The target is a bacterial DUF2703 domain-containing protein.

Target sequence: MRIELLYYPECPSHERALELLRDALALEGIDAPIEVIRIDTQQQAEQYRFVGSPTIRIDGREVQPQPHLPYRLTCRAFLHEDGRLSPLPSLATLRAALRNTHPEGGDEDGNRSIGI

Starting minibinder sequence: SMILDAFKRFLNRELKILVPAVIKQARKRGIPEQRIKDIVELVERQFLDVHRSVRDGDKPEALAAVQLAIDVLDSNGLLTPKARGVLERVRNRV

All structures and binding outcomes described here are computed, and none has been measured.

## Design 1: V72->F

The change V72->F, in binder helix 3, ranks lower than the starting design, which remains the running best. Valine rests against target L85, whereas the phenylalanine variant cannot be placed reliably on the target. The larger ring may crowd this spot.

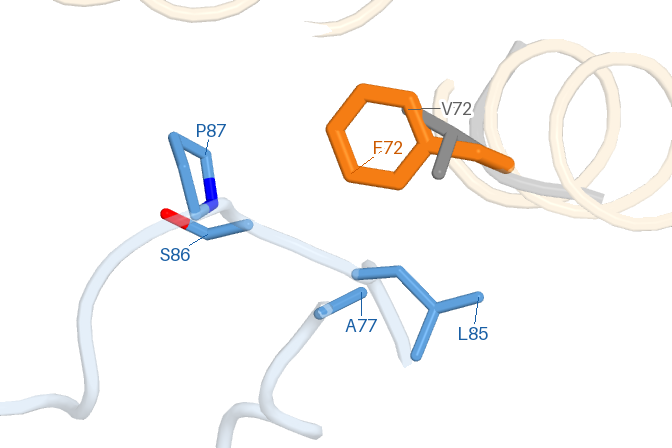
V72->F overlaid on the earlier pose near target A77, L85 and P87, with the old side chain gray, the new one orange and target residues blue. Each close-up shows one of several predicted models, with close polar atoms joined by dashes; the description keeps to bonds found in a majority of the models.

## Design 2: S75->L

With S75->L, also in helix 3, computed binding goes down. Serine lies against target R84 and L85 and hydrogen-bonds to the L85 backbone. A leucine side chain cannot make that bond, which may explain the loss, although the variant's binding position is too uncertain to confirm it.

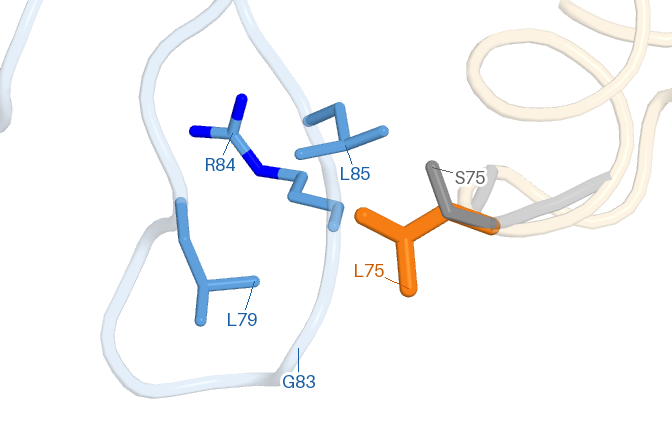
S75->L overlaid on the earlier pose, beside target G83, R84 and L85.

## Design 3: D38->I and S75->W

Combining D38->I in helix 2 with S75->W comes out behind in the prediction. Binder D38 forms a salt bridge with target R16 and touches P87. Isoleucine removes that charge, while tryptophan replaces the small, hydrogen-bonding serine with a bulky ring. No dependable complex emerges, and either change could be responsible.

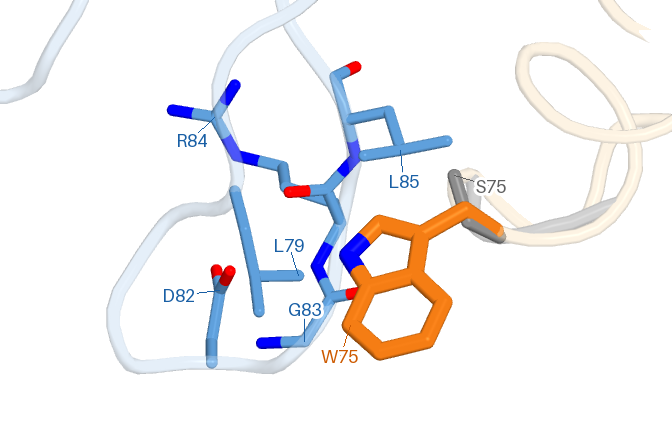
S75->W overlaid on the earlier pose, with target L79 and D82 through L85.

## Design 4: L42->I

The modelled interface deteriorates with L42->I in helix 2. Leucine contacts target P87, but the variant has no trustworthy placement. Isoleucine is similarly hydrophobic and branches closer to the backbone, so shape may matter here.

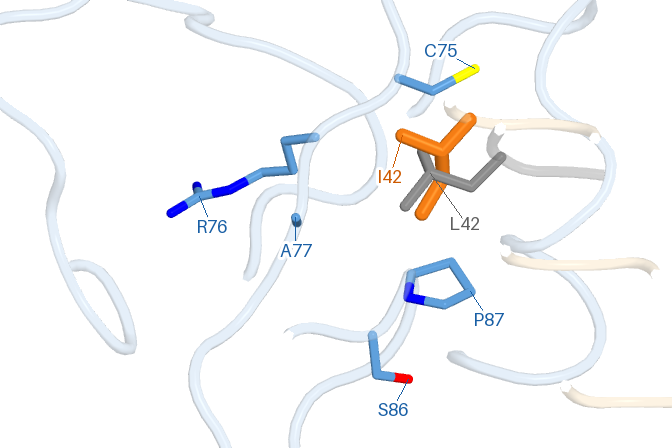
L42->I near target C75, R76, A77 and P87.

## Design 5: R45->F

R45->F, in helix 2, ranks far higher and becomes the running best. Arginine lies along target E10 and C75 and hydrogen-bonds to the E10 backbone. Phenylalanine gives up that bond and settles against target Y8, C11, T74 and C75, while binder R52 gains a salt bridge with target E10. This patch of tyrosine, threonine and cysteines probably suits a flat, nonpolar ring better than a flexible, charged chain.

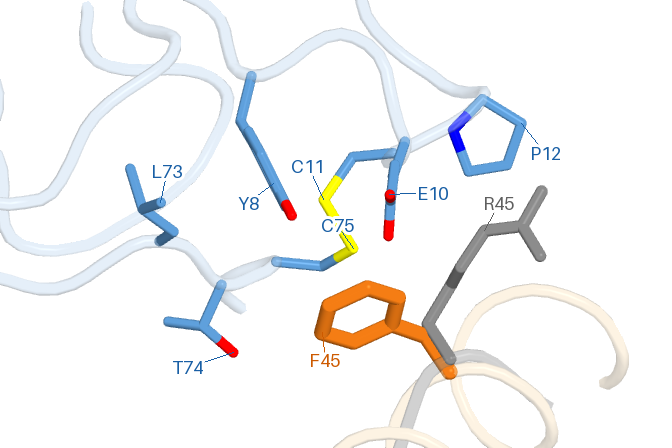
R45->F among target Y8, E10, C11, T74 and C75.

## Design 6: N76->D

Computed binding goes down sharply when N76->D is added in helix 3. Asparagine hydrogen-bonds to the backbone of target L85, whereas aspartate meets target R84 in a salt bridge. Lacking the amide's hydrogen-bond donor, it probably cannot fill the same role. Some contacts form elsewhere, including a bond from binder R35 to the target L85 backbone, but binder F45 loses target T74 and binder R52 loses its bridge to target E10.

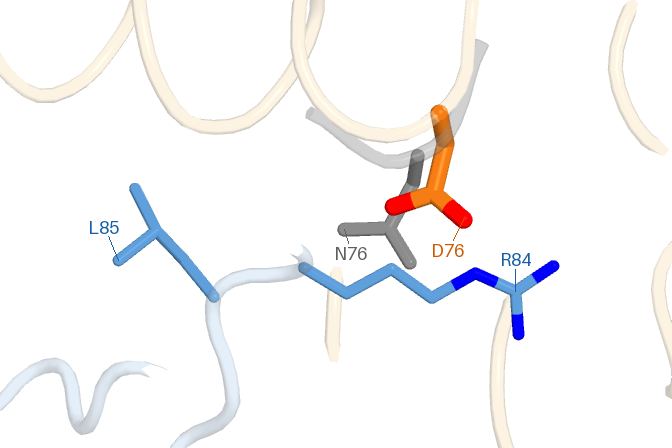
N76->D beside target R84 and L85.

## Design 7: F45->M and L68->K

The design with F45->M and L68->K ranks below the running best. The binder sits differently, with methionine touching target P12, C75, R76, A77 and P87, away from the ring's partners Y8, C11 and T74. In helix 3, L68 only grazes target C75, A77 and L85, and lysine finds no lasting partner. Losing the ring is a plausible cost, but the two changes cannot be separated.

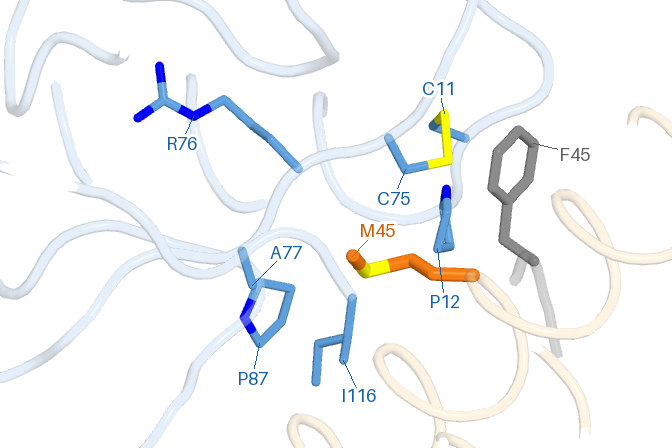
F45->M with target P12, C75, R76, A77 and P87.

## Design 8: L42->M and F45->L

Together, L42->M and F45->L come out far behind in the prediction. They alter the binder's contact with target P87 and remove the ring lying against target Y8, C11, T74 and C75. Keeping both positions hydrophobic is apparently not enough, though without a credible complex the loss cannot be traced to particular contacts.

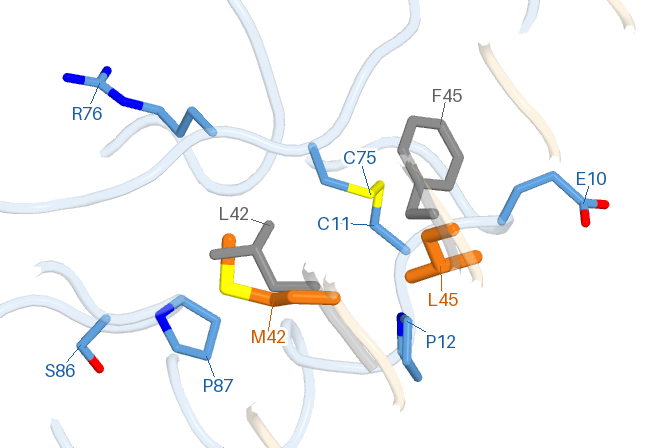
L42->M and F45->L near target C11, P12, C75 and P87.

## Design 9: E61->Q

The modelled interface improves with E61->Q in helix 3, which joins R45->F in the running best. Glutamate forms a salt bridge with target R72, and glutamine stays against that arginine without the charge pairing. The bridge may be dispensable because binder D49 also pairs with target R72, but the contacts do not explain the gain.

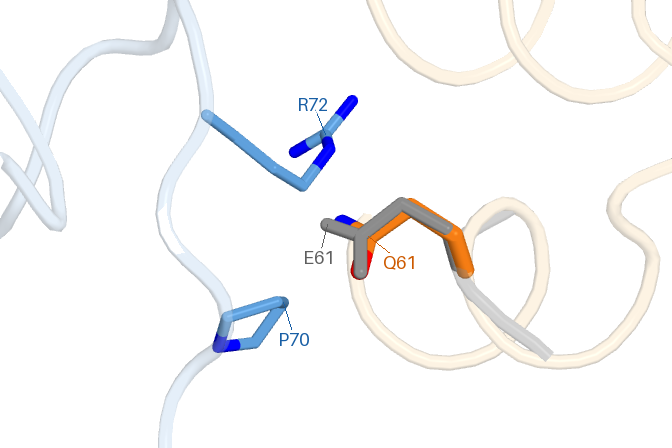
E61->Q beside target P70 and R72.

## Design 10: R35->P and L42->F

Computed binding goes up with R35->P and L42->F, both in helix 2, and both are carried forward. Binder R35 sits against the like-charged target R84, so proline, which makes no persistent contact, may relieve a repulsion. Phenylalanine extends position 42's reach from target P87 to C75, R76 and A77 as well. Meanwhile, binder D38 loses target P87, and binder V72 eases away from target L85. Either change could account for the gain.

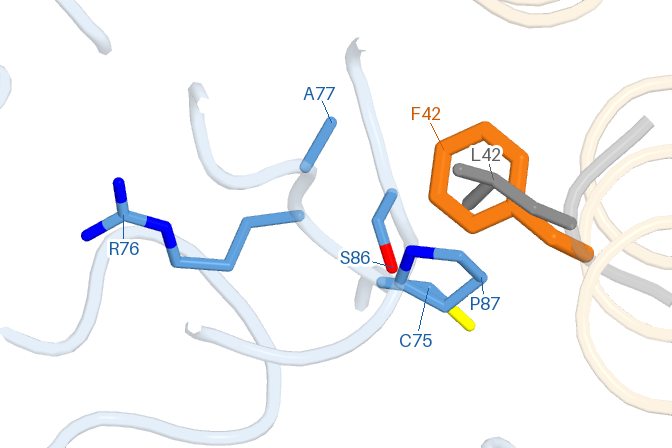
L42->F with target C75, R76, A77 and P87.

## Design 11: F45->D

F45->D ranks far lower than the running best. Aspartate touches target P12 and C75, giving up the ring's contacts with Y8, C11 and T74. Binder R52 also loses its hydrogen bond to target Y8 and its salt bridge with E10. New hydrogen bonds from binder D49 and Q61 to target T74 and R72, respectively, do not compensate. A short acid probably covers this patch poorly and may be repelled by target E10.

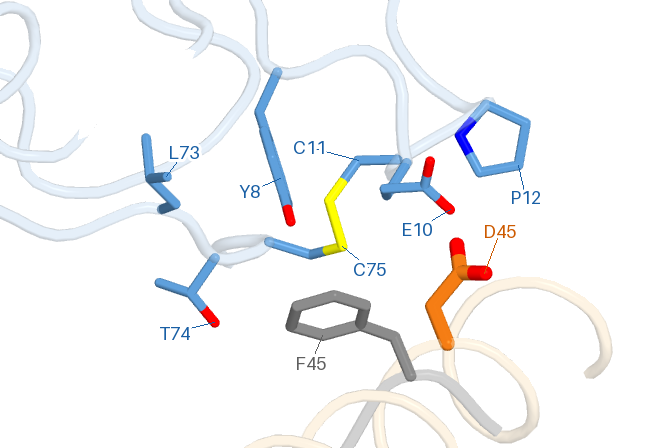
F45->D among target Y8, E10, C11, P12 and C75.

## Design 12: F42->K

With F42->K, the modelled interface deteriorates markedly. Lysine keeps contact with target C75 and P87, reaches C11 and hydrogen-bonds to the backbones of target S53 and R76, but the ring's packing against R76 and A77 is gone. Although further contacts appear along helix 2, the likely cost of partly burying a charge seems to outweigh them.

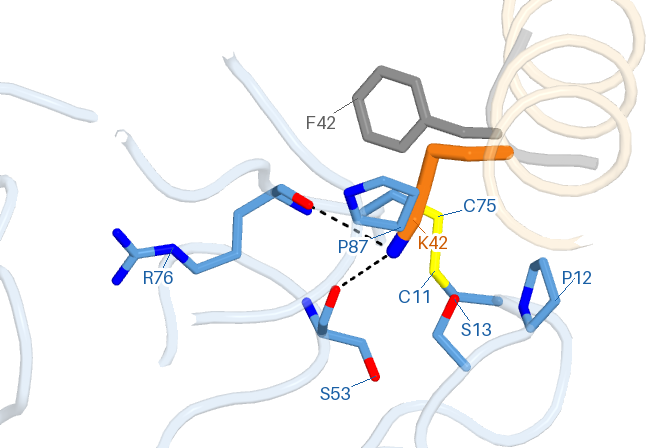
F42->K near target C11, S53, C75, R76 and P87.

## Design 13: F45->I and L48->F

The helix 2 pair F45->I and L48->F comes out behind in the prediction. Isoleucine reaches only target E10 and C75. Position 48 stays peripheral, brushing target E10 as leucine and Y8 as phenylalanine, so the new ring does not appear to replace the old one. Binder R52 leaves target Y8 and E10 for the L73 backbone, close to the like-charged target R72. That shift may add to the cost, despite a new hydrogen bond from binder S53 to the same arginine.

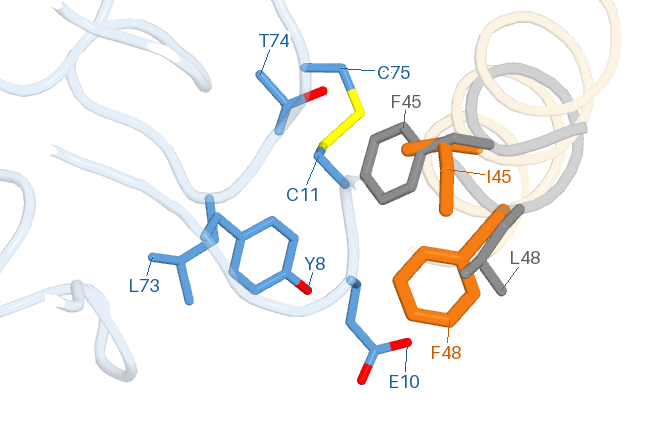
F45->I and L48->F with target Y8, E10, L73 and C75.

## Design 14: V72->Y

Computed binding goes down with V72->Y. Valine now only skims target A77 and L85, while tyrosine presses against both and against S86 and P87. In exchange, binder F42 loses target P87 and binder N76 loses target R84. Taken with V72->F, this suggests that a large ring here disturbs the fit of its neighbours.

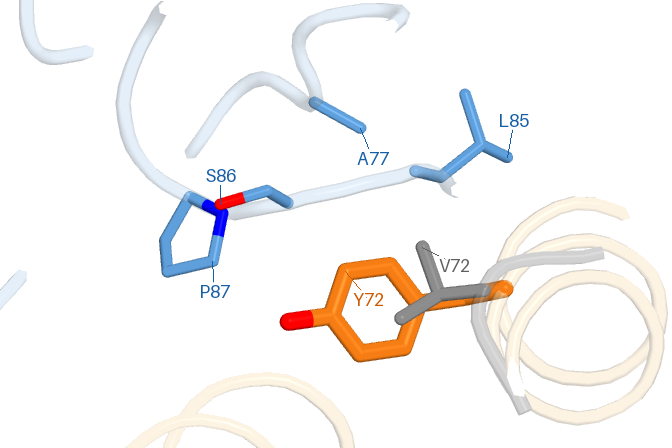
V72->Y beside target A77, L85, S86 and P87.

## Design 15: D38->E

D38->E ranks about level with the running best and is not carried forward. The longer acid trades aspartate's salt bridge with target R16 for contact with target L88, and binder Q34 also parts from R16. Either the exchange is roughly even or these contacts contribute little.

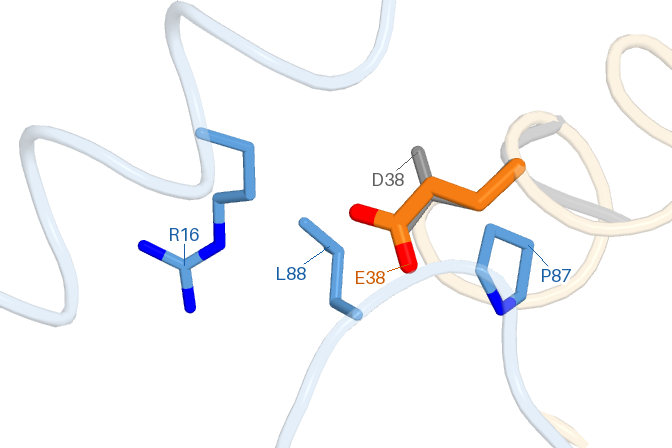
D38->E near target R16, P87 and L88.

## Design 16: N76->D

Made on the current running best, N76->D again ranks lower, though less severely than in design 6. Asparagine rests against target R84 and hydrogen-bonds to the L85 backbone, while aspartate offers only a salt bridge with R84. In both settings, the backbone bond appears to be worth more than the charge pair.

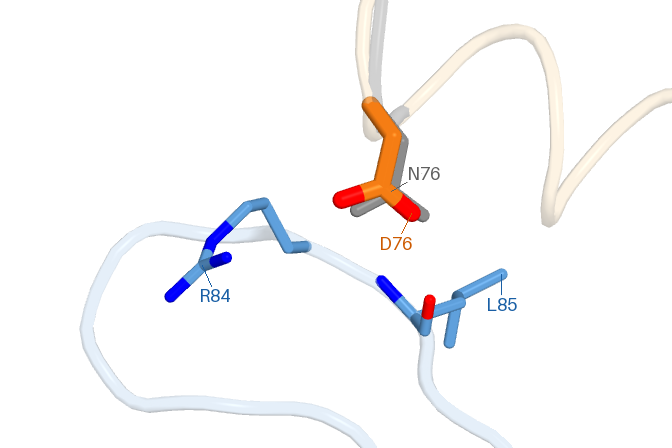
N76->D with target R84 and L85.

## The overall best design

Design 10 is the best overall, carrying R35->P, L42->F, R45->F and E61->Q. It ranks far higher than the start, and its interface is predicted with confidence.

Final sequence: SMILDAFKRFLNRELKILVPAVIKQARKRGIPEQPIKDIVEFVEFQFLDVHRSVRDGDKPQALAAVQLAIDVLDSNGLLTPKARGVLERVRNRV

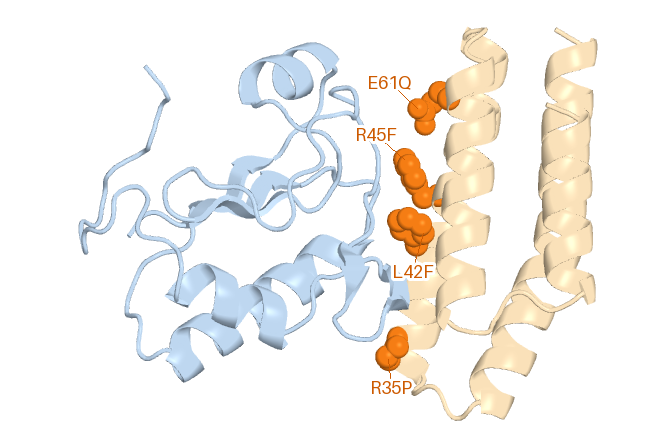
The whole final complex, with the target pale blue, the binder pale orange and side chains that differ from the start as orange spheres.

## What the predictions favor

The predictions favor two aromatic side chains on binder helix 2. F45, against target Y8, C11, T74 and C75, has the clearest support: it brings a large gain by itself, and every design replacing it ranks lower. F42 covers target C75, R76, A77 and P87, although its benefit is not separated from that of P35, which removes a positive charge near target R84.

Polar residues surround these rings. Binder R52 engages target Y8 and E10, while binder D49 and Q61 meet target R72, with the neutral amide preferred over glutamate at 61. On helix 3, the predictions favor keeping S75 and N76, compact residues that hydrogen-bond to the target L85 backbone. Binder position 38 accepts either acid.

The choices to avoid in the binder are aspartate at 45 or 76, lysine or isoleucine at 42, and bulky side chains at 72 or 75. An added salt bridge or hydrogen bond is unlikely to raise predicted binding if it comes at the expense of either ring or of the bonds to the target L85 backbone.